# Side-chain swaps in a minibinder against a bacterial short subunit dehydrogenase

Target: MPTIAIVGAGPRLGLSIAKVFGRNGFSVALVARTQDKLDRLAVELGESGIDAAGFAADIMDRPPLIAAFTGIKERFGTIDVLEFSPAPHNPVPGITMTGPPPPPPSAPGC

Starting binder, 64 residues: SSRDRLAILLFELDENGDVARVTFEEVDKHGRLSRPPVEHTTIEGVVAYTVARRAENAAEDARQ

Modelled complex:
């Protein structure tokens, strides 16, 4: 069963994303700062038949975020999709719209 | 291989808090884009694309 990690989304958008992915057979991991808010969202998703759990982390602080991803893998086995919102021109450090460069230039001659 | 791929979804919101754009990125185990990013305008659209890409990646792995 594939897993989506939803990072930093508010309860309205995060729930909407979770429900559409959940209807498509994804388990849902919710990542945000406040555990009791995450637990309430996970309960609501469970009422819709979606396997969901919350993982509290400060997304601005890399070691707690890495620990959250480790917990997600322990709970669900995988992280197949990682979602960030909002992320227009100020994405989470290390994950940007400008990302890594395109495929290596040697691809056409190889 | 496709097992080392991660899909990353980046949501941009409009002034009303509604989804304006969702960018689908796929990265390899080194954090490099494995394909050019693809833009969507709805949650449903990007989810359908994600599901289709995962099925396609699985089919590619099965041929190897």
């Amino acid at each position: 069963m594939p897993t989506i990690a939803i990072v930093g989304a508010g309860p309205r958008l995060g729930l909407s994303i979770a429900k559409v992915f959940g209807r498509n057979g994804f388990s849902v991991a919710l990542v945000a700062r406040t555990q009791d808010k995450l637990d309430r969202l996970a309960v609501e998703l469970g009422e819709s038949g979606i396997d969901a759990a919350g993982f509290a982390a400060d997304i601005m602080d890399r070691p707690p975020l890495i620990a959250a991803f480790t917990g997600i893998k322990e709970r669900f086995g995988t992280i197949d999709v990682l979602e960030f919102s909002p992320a227009p021109h100020n994405p989470v450090p290390g994950i940007t719209m400008t990302g890594p460069p395109p495929p290596p230039p040697s691809a056409p001659g190889c | 291989s496709s097992r080392d791929r991660l899909a990353i979804l980046l949501f941009e919101l409009d002034e009303n808090g509604d989804v304006a754009r969702v960018t689908f990125e796929e990265v390899d185990k080194h954090g490099r884009l494995s394909r050019p990013p693809v833009e969507h305008t709805t949650i449903e659209g990007v989810v359908a694309y994600t599901v289709a890409r995962r099925a396609e990646n699985a089919a590619e792995d099965a041929r190897q």

The binder's first strand pairs with the target strand V81–F84, while its helix lies against a target helix bearing I17, V20, F21 and N24. All structures and changes in binding here are predictions, with nothing measured.

Each variant is compared with the baseline, the best design so far. Residues belong to the binder unless marked as the target's.

## A7F/T50V/R54I

How does A7F/T50V/R54I alter the interaction? Predicted binding stays about level. Strand residue 7 keeps its backbone hydrogen bonds. As the pose shifts, helix residue 50 moves from target F21 to F26, and I54 loses the salt bridge to target D80 but still touches target P2 and F26. Hydrophobic contact may compensate.

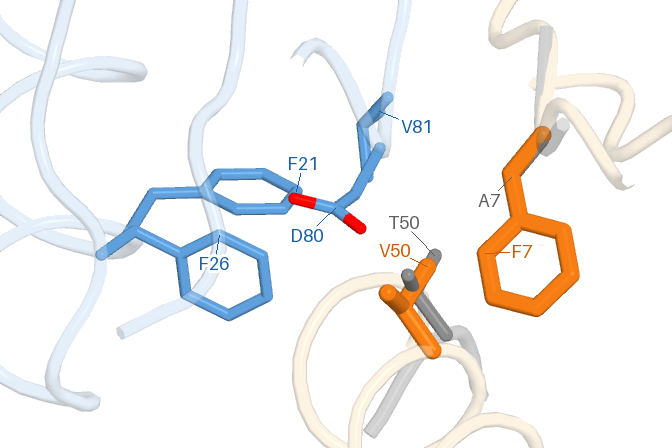
A7F and T50V near target F21, F26, D80 and V81, with old side chains gray, new ones orange and target residues blue. Only one of the repeated predictions is pictured each time, with dashes for its possible hydrogen bonds; some don't hold up in repeat predictions, and the text doesn't count them.

## V47I/T50V

Does V47I/T50V leave binding unchanged? No, predicted binding falls sharply. In the helix, I47 still meets target V20, F21 and N24, but the pose shifts and V50 only grazes target F21. Extra bulk at 47 may displace the helix, though neither swap is isolated.

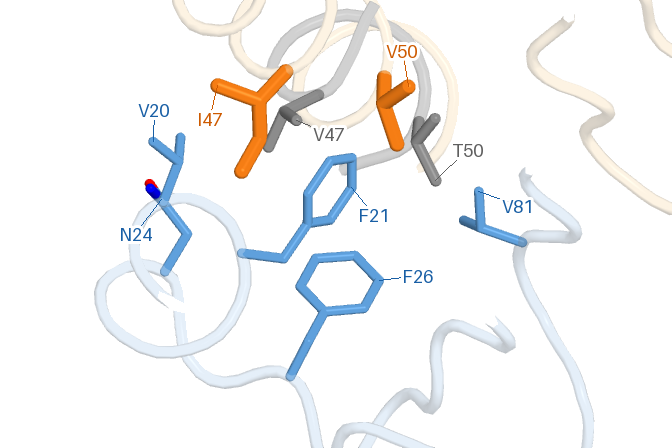
V47I and T50V beside target V20, F21, N24 and F26.

## L33R

Does L33R help or hurt? It helps predicted binding and becomes the baseline. Neither side chain at this loop position holds a steady target contact, so the interface does not explain the gain.

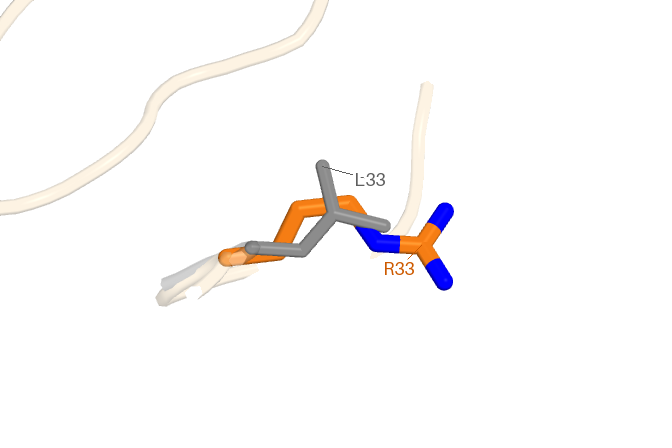
L33R, with the old binder overlaid on the new pose and no target residue close enough to draw.

## F11R/L13Y/E44K

Does F11R/L13Y/E44K gain or lose affinity? Neither, in the prediction. Strand residue 11 gives up target I17 for a salt bridge to target E83 and hydrogen bonds to target S85 and the target L13 backbone, plausibly an even trade. Y13 still touches target L13, while helix residue 44 loses a faint contact with target V20.

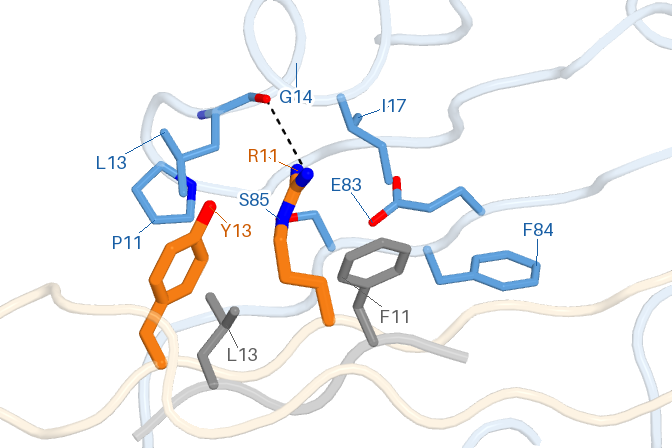
F11R and L13Y near target L13, I17, E83 and S85.

## S1P/V51A

What does S1P/V51A do to the interaction? The modelled interaction is greatly diminished. Residue 1 has no steady target contact either way. In the helix, A51 no longer reaches target N24 and the pose shifts, making the shorter side chain the likelier cause.

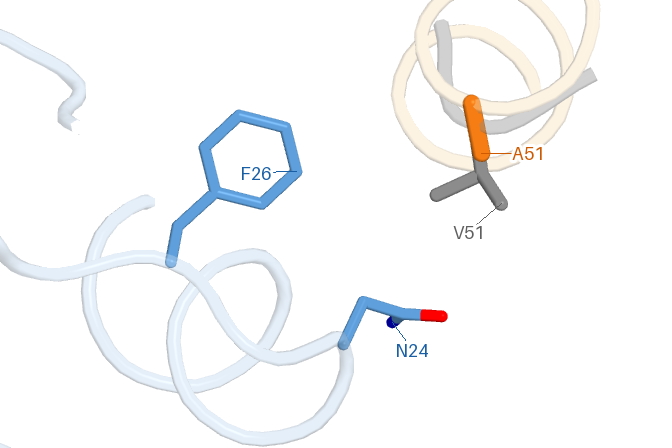
V51A beside target N24 and F26.

## R54E

Is binding the same after R54E? No, it is predicted to drop steeply. Arginine at this helix position lies against target P2 and F26 and pairs with target D80. Glutamate loses those contacts and brings a negative charge near the aspartate, so repulsion probably contributes to the shifted pose.

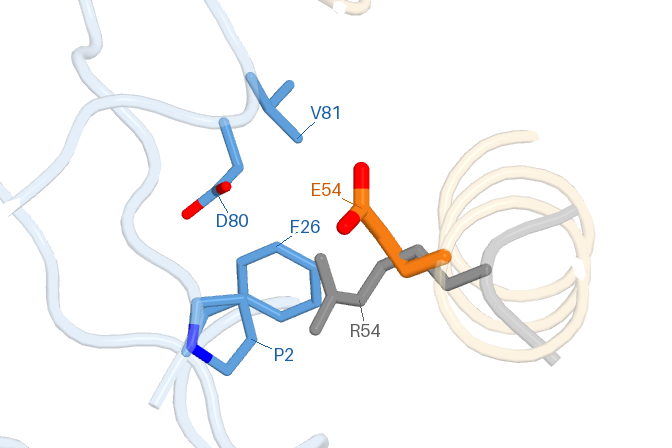
R54E near target P2, F26 and D80.

## S2L/L10R

Does S2L/L10R help or hurt? Neither, as modelled. Loop residue 2 stays free of steady contact. On the strand, L10 rests against target F84 and P86, whereas arginine only brushes F84, suggesting that this packing is dispensable.

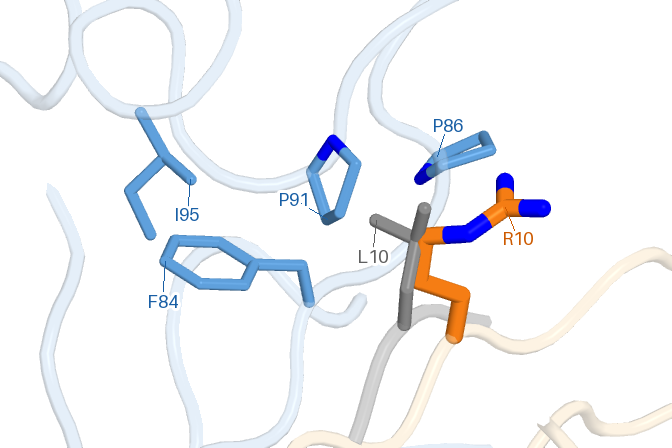
L10R near target F84 and P86.

## A7R/V47L/V51A

Is affinity gained or lost with A7R/V47L/V51A? Much predicted affinity is lost. The binder docks differently, with R7 meeting target P101 instead of pairing with the target strand. L47 retains only target N24, which A51 lets go. With both strand and helix disturbed, no single swap can be blamed.

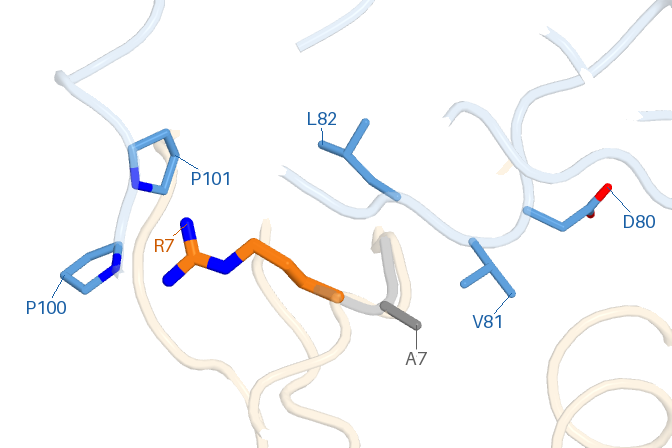
A7R with target D80, V81, L82 and P101.

## S1A/E12L

How does S1A/E12L change the interaction? The computed interaction weakens. Terminal A1 just grazes target C110, and strand residue 12 has no steady partner before or after. These contacts leave the loss unexplained.

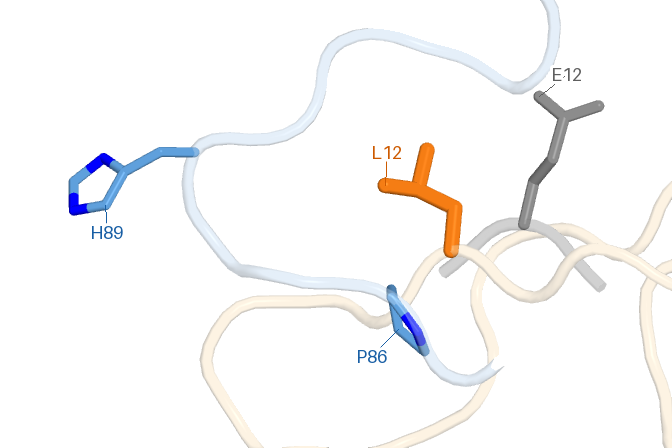
E12L near target P86 and H89.

## E12D/R54Q

Does E12D/R54Q leave binding as it is? No, predicted binding goes down. D12 gains only a light touch on target A87. Neutral Q54 loses the salt bridge and merely skims target F26, D80 and V81, while I43 slips off target S16. Unlike isoleucine, glutamine seems to offer little packing in return.

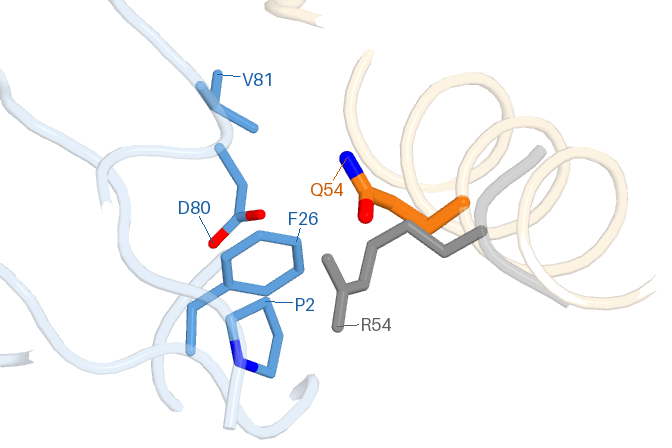
R54Q near target P2, F26, D80 and V81.

## L10M/V47I

Does L10M/V47I help or hurt? It hurts badly in the prediction. M10 extends its strand contacts to target I95 and T96. However, I47 loses target N24, and nearby I43 leaves target S16 and V20 for target L13. Enlarging residue 47 again appears to unsettle the helix.

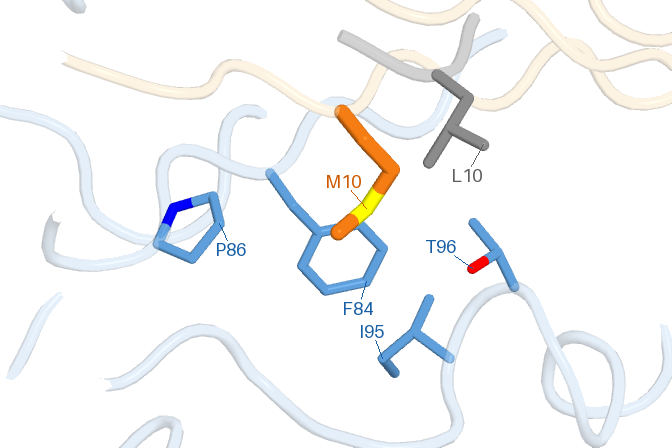
L10M with target F84, P86, I95 and T96.

## L9W/K29L

Does L9W/K29L raise or lower affinity? Predicted affinity is far lower, and no reliable pose emerges. In the baseline, strand residue L9 nestles against target F21, V81 and E83, while loop residue K29 has no steady contact. Tryptophan may be too large for that space, though there is no trustworthy structure to confirm it.

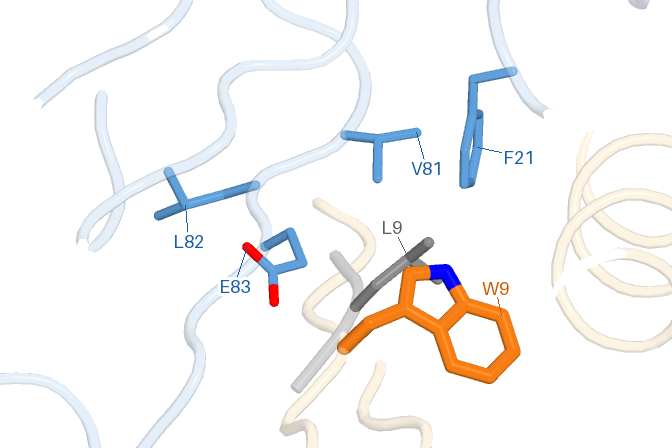
L9W near target F21, V81, L82 and E83.

## L9V/F11Y/L13F

How does L9V/F11Y/L13F affect the interaction? It is predicted to be much weaker. V9 keeps the backbone hydrogen bonds to target L82 and F84 but loses leucine's side-chain contacts. Y11 holds target I17 and E83 while dropping S85, and F13 still meets target L13. A gap at position 9 is a likely contributor.

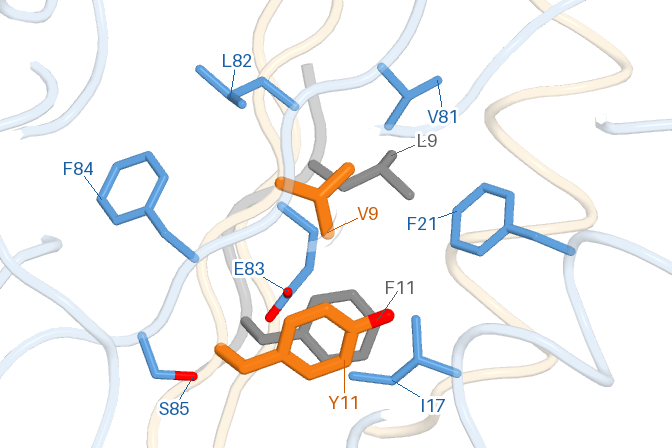
F11Y and L9V among target I17, F21, V81 and E83.

## L10R/V47A

Is binding unchanged by L10R/V47A? No, predicted binding rises, and both swaps enter the baseline. R10 again only brushes target F84. A47 releases target V20 and N24 but keeps F21, which V46 also reaches in the shifted pose. Since L10R made little difference alongside S2L, the smaller residue 47 probably drives the gain by letting the helix reseat.

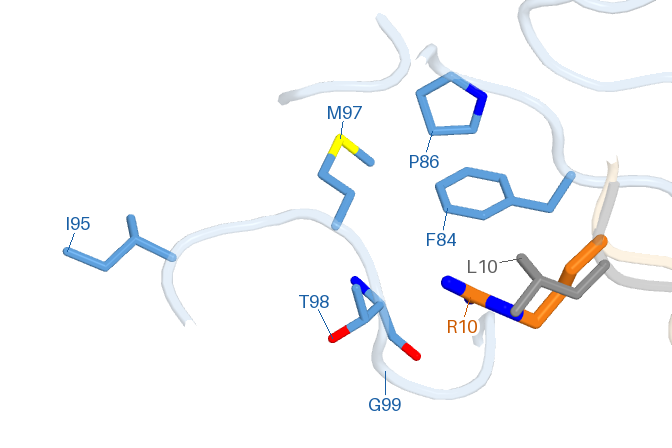
L10R near target F84, P86 and I95.

## L9A/R10H

Does L9A/R10H help or hurt? It is predicted to hurt. H10 makes firmer contact with target F84, but A9 keeps only its backbone bonds, and L6 loses target D80 as the pose shifts. Strand pairing apparently cannot make up for the missing leucine side chain.

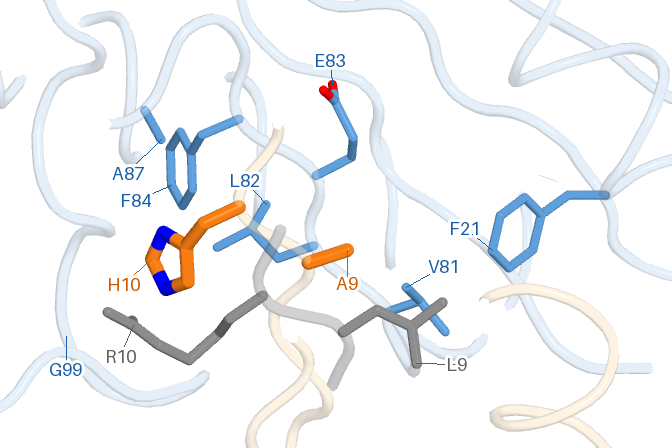
L9A and R10H near target F21, V81, E83 and F84.

## S2L/T50I

Does S2L/T50I gain or lose affinity? It loses predicted affinity. L2 has no steady contact. In the helix, I50 adds target V81 to F21 and I43 also reaches target F21, but R54 loses target F26 and F11 loses target S85. The larger residue 50 may gain contact at its neighbours' expense.

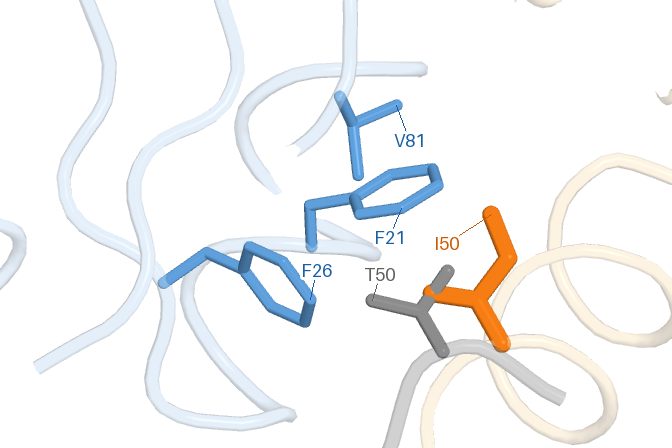
T50I beside target F21, F26 and V81.

## L6M/E25Y/S34L

How does L6M/E25Y/S34L alter the interaction? The predicted interaction is enhanced, and all three swaps are kept. On the first strand, flexible M6 trades target V81 for P104 while retaining target I79, D80 and L82. Y25 on the second strand and L34 in a loop make no steady contact. The pose shifts, costing F11 its backbone bond to target F84 and its contact with target S85. Reaching the proline may help, but no swap is isolated.

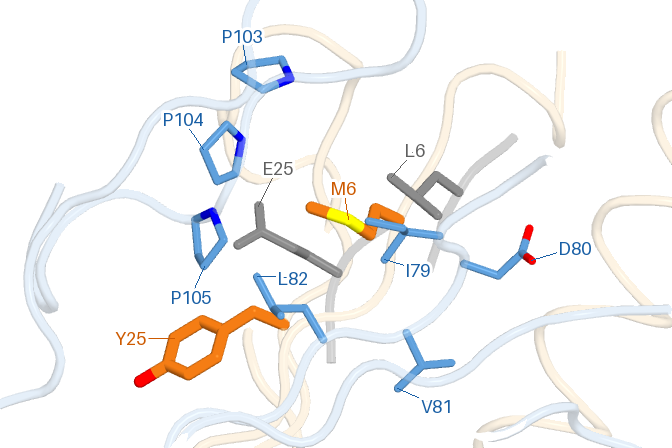
L6M and E25Y, with target I79, D80, L82 and P104.

## The resulting design

The best design carries L6M/L10R/E25Y/L33R/S34L/V47A. Its interface is confidently modelled, and its predicted binding is far better than the starting binder's.

Final binder: SSRDRMAILRFELDENGDVARVTFYEVDKHGRRLRPPVEHTTIEGVAAYTVARRAENAAEDARQ

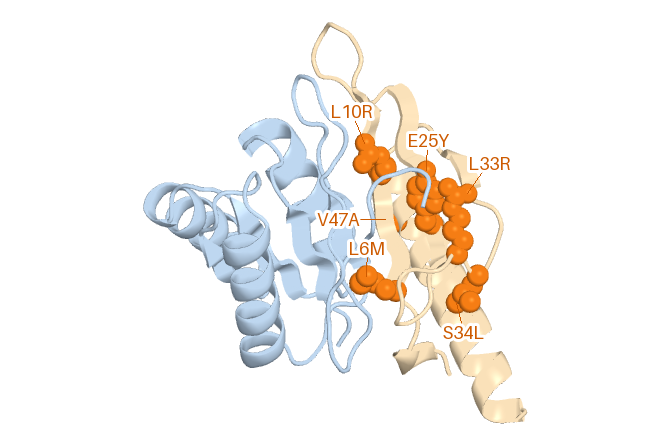
The whole final complex, with the target pale blue, the binder pale orange and side chains that differ from the start as orange spheres.

## What this target wants

The predictions favor a strand whose residues 7 and 9 pair through the backbone with target D80, L82 and F84. Leucine suits position 9, against target F21 and V81, and every variant with a larger or smaller residue there fares worse. Methionine fits at 6, and phenylalanine at 11 covers target I17, although a variant with arginine there holds level. Position 10 needs little packing.

On the helix, they favor I43 against target S16, I17 and V20, a small alanine at 47 and threonine at 50 beside target F21, and valine at 51 against target N24. Position 54 suits arginine, which pairs with target D80 and touches target P2 and F26, though isoleucine is tolerated in one combination.

They argue against enlarging 47, shrinking 51, or placing glutamate or glutamine at 54. Most of this evidence comes from combined swaps, so the single-position preferences remain largely inferences.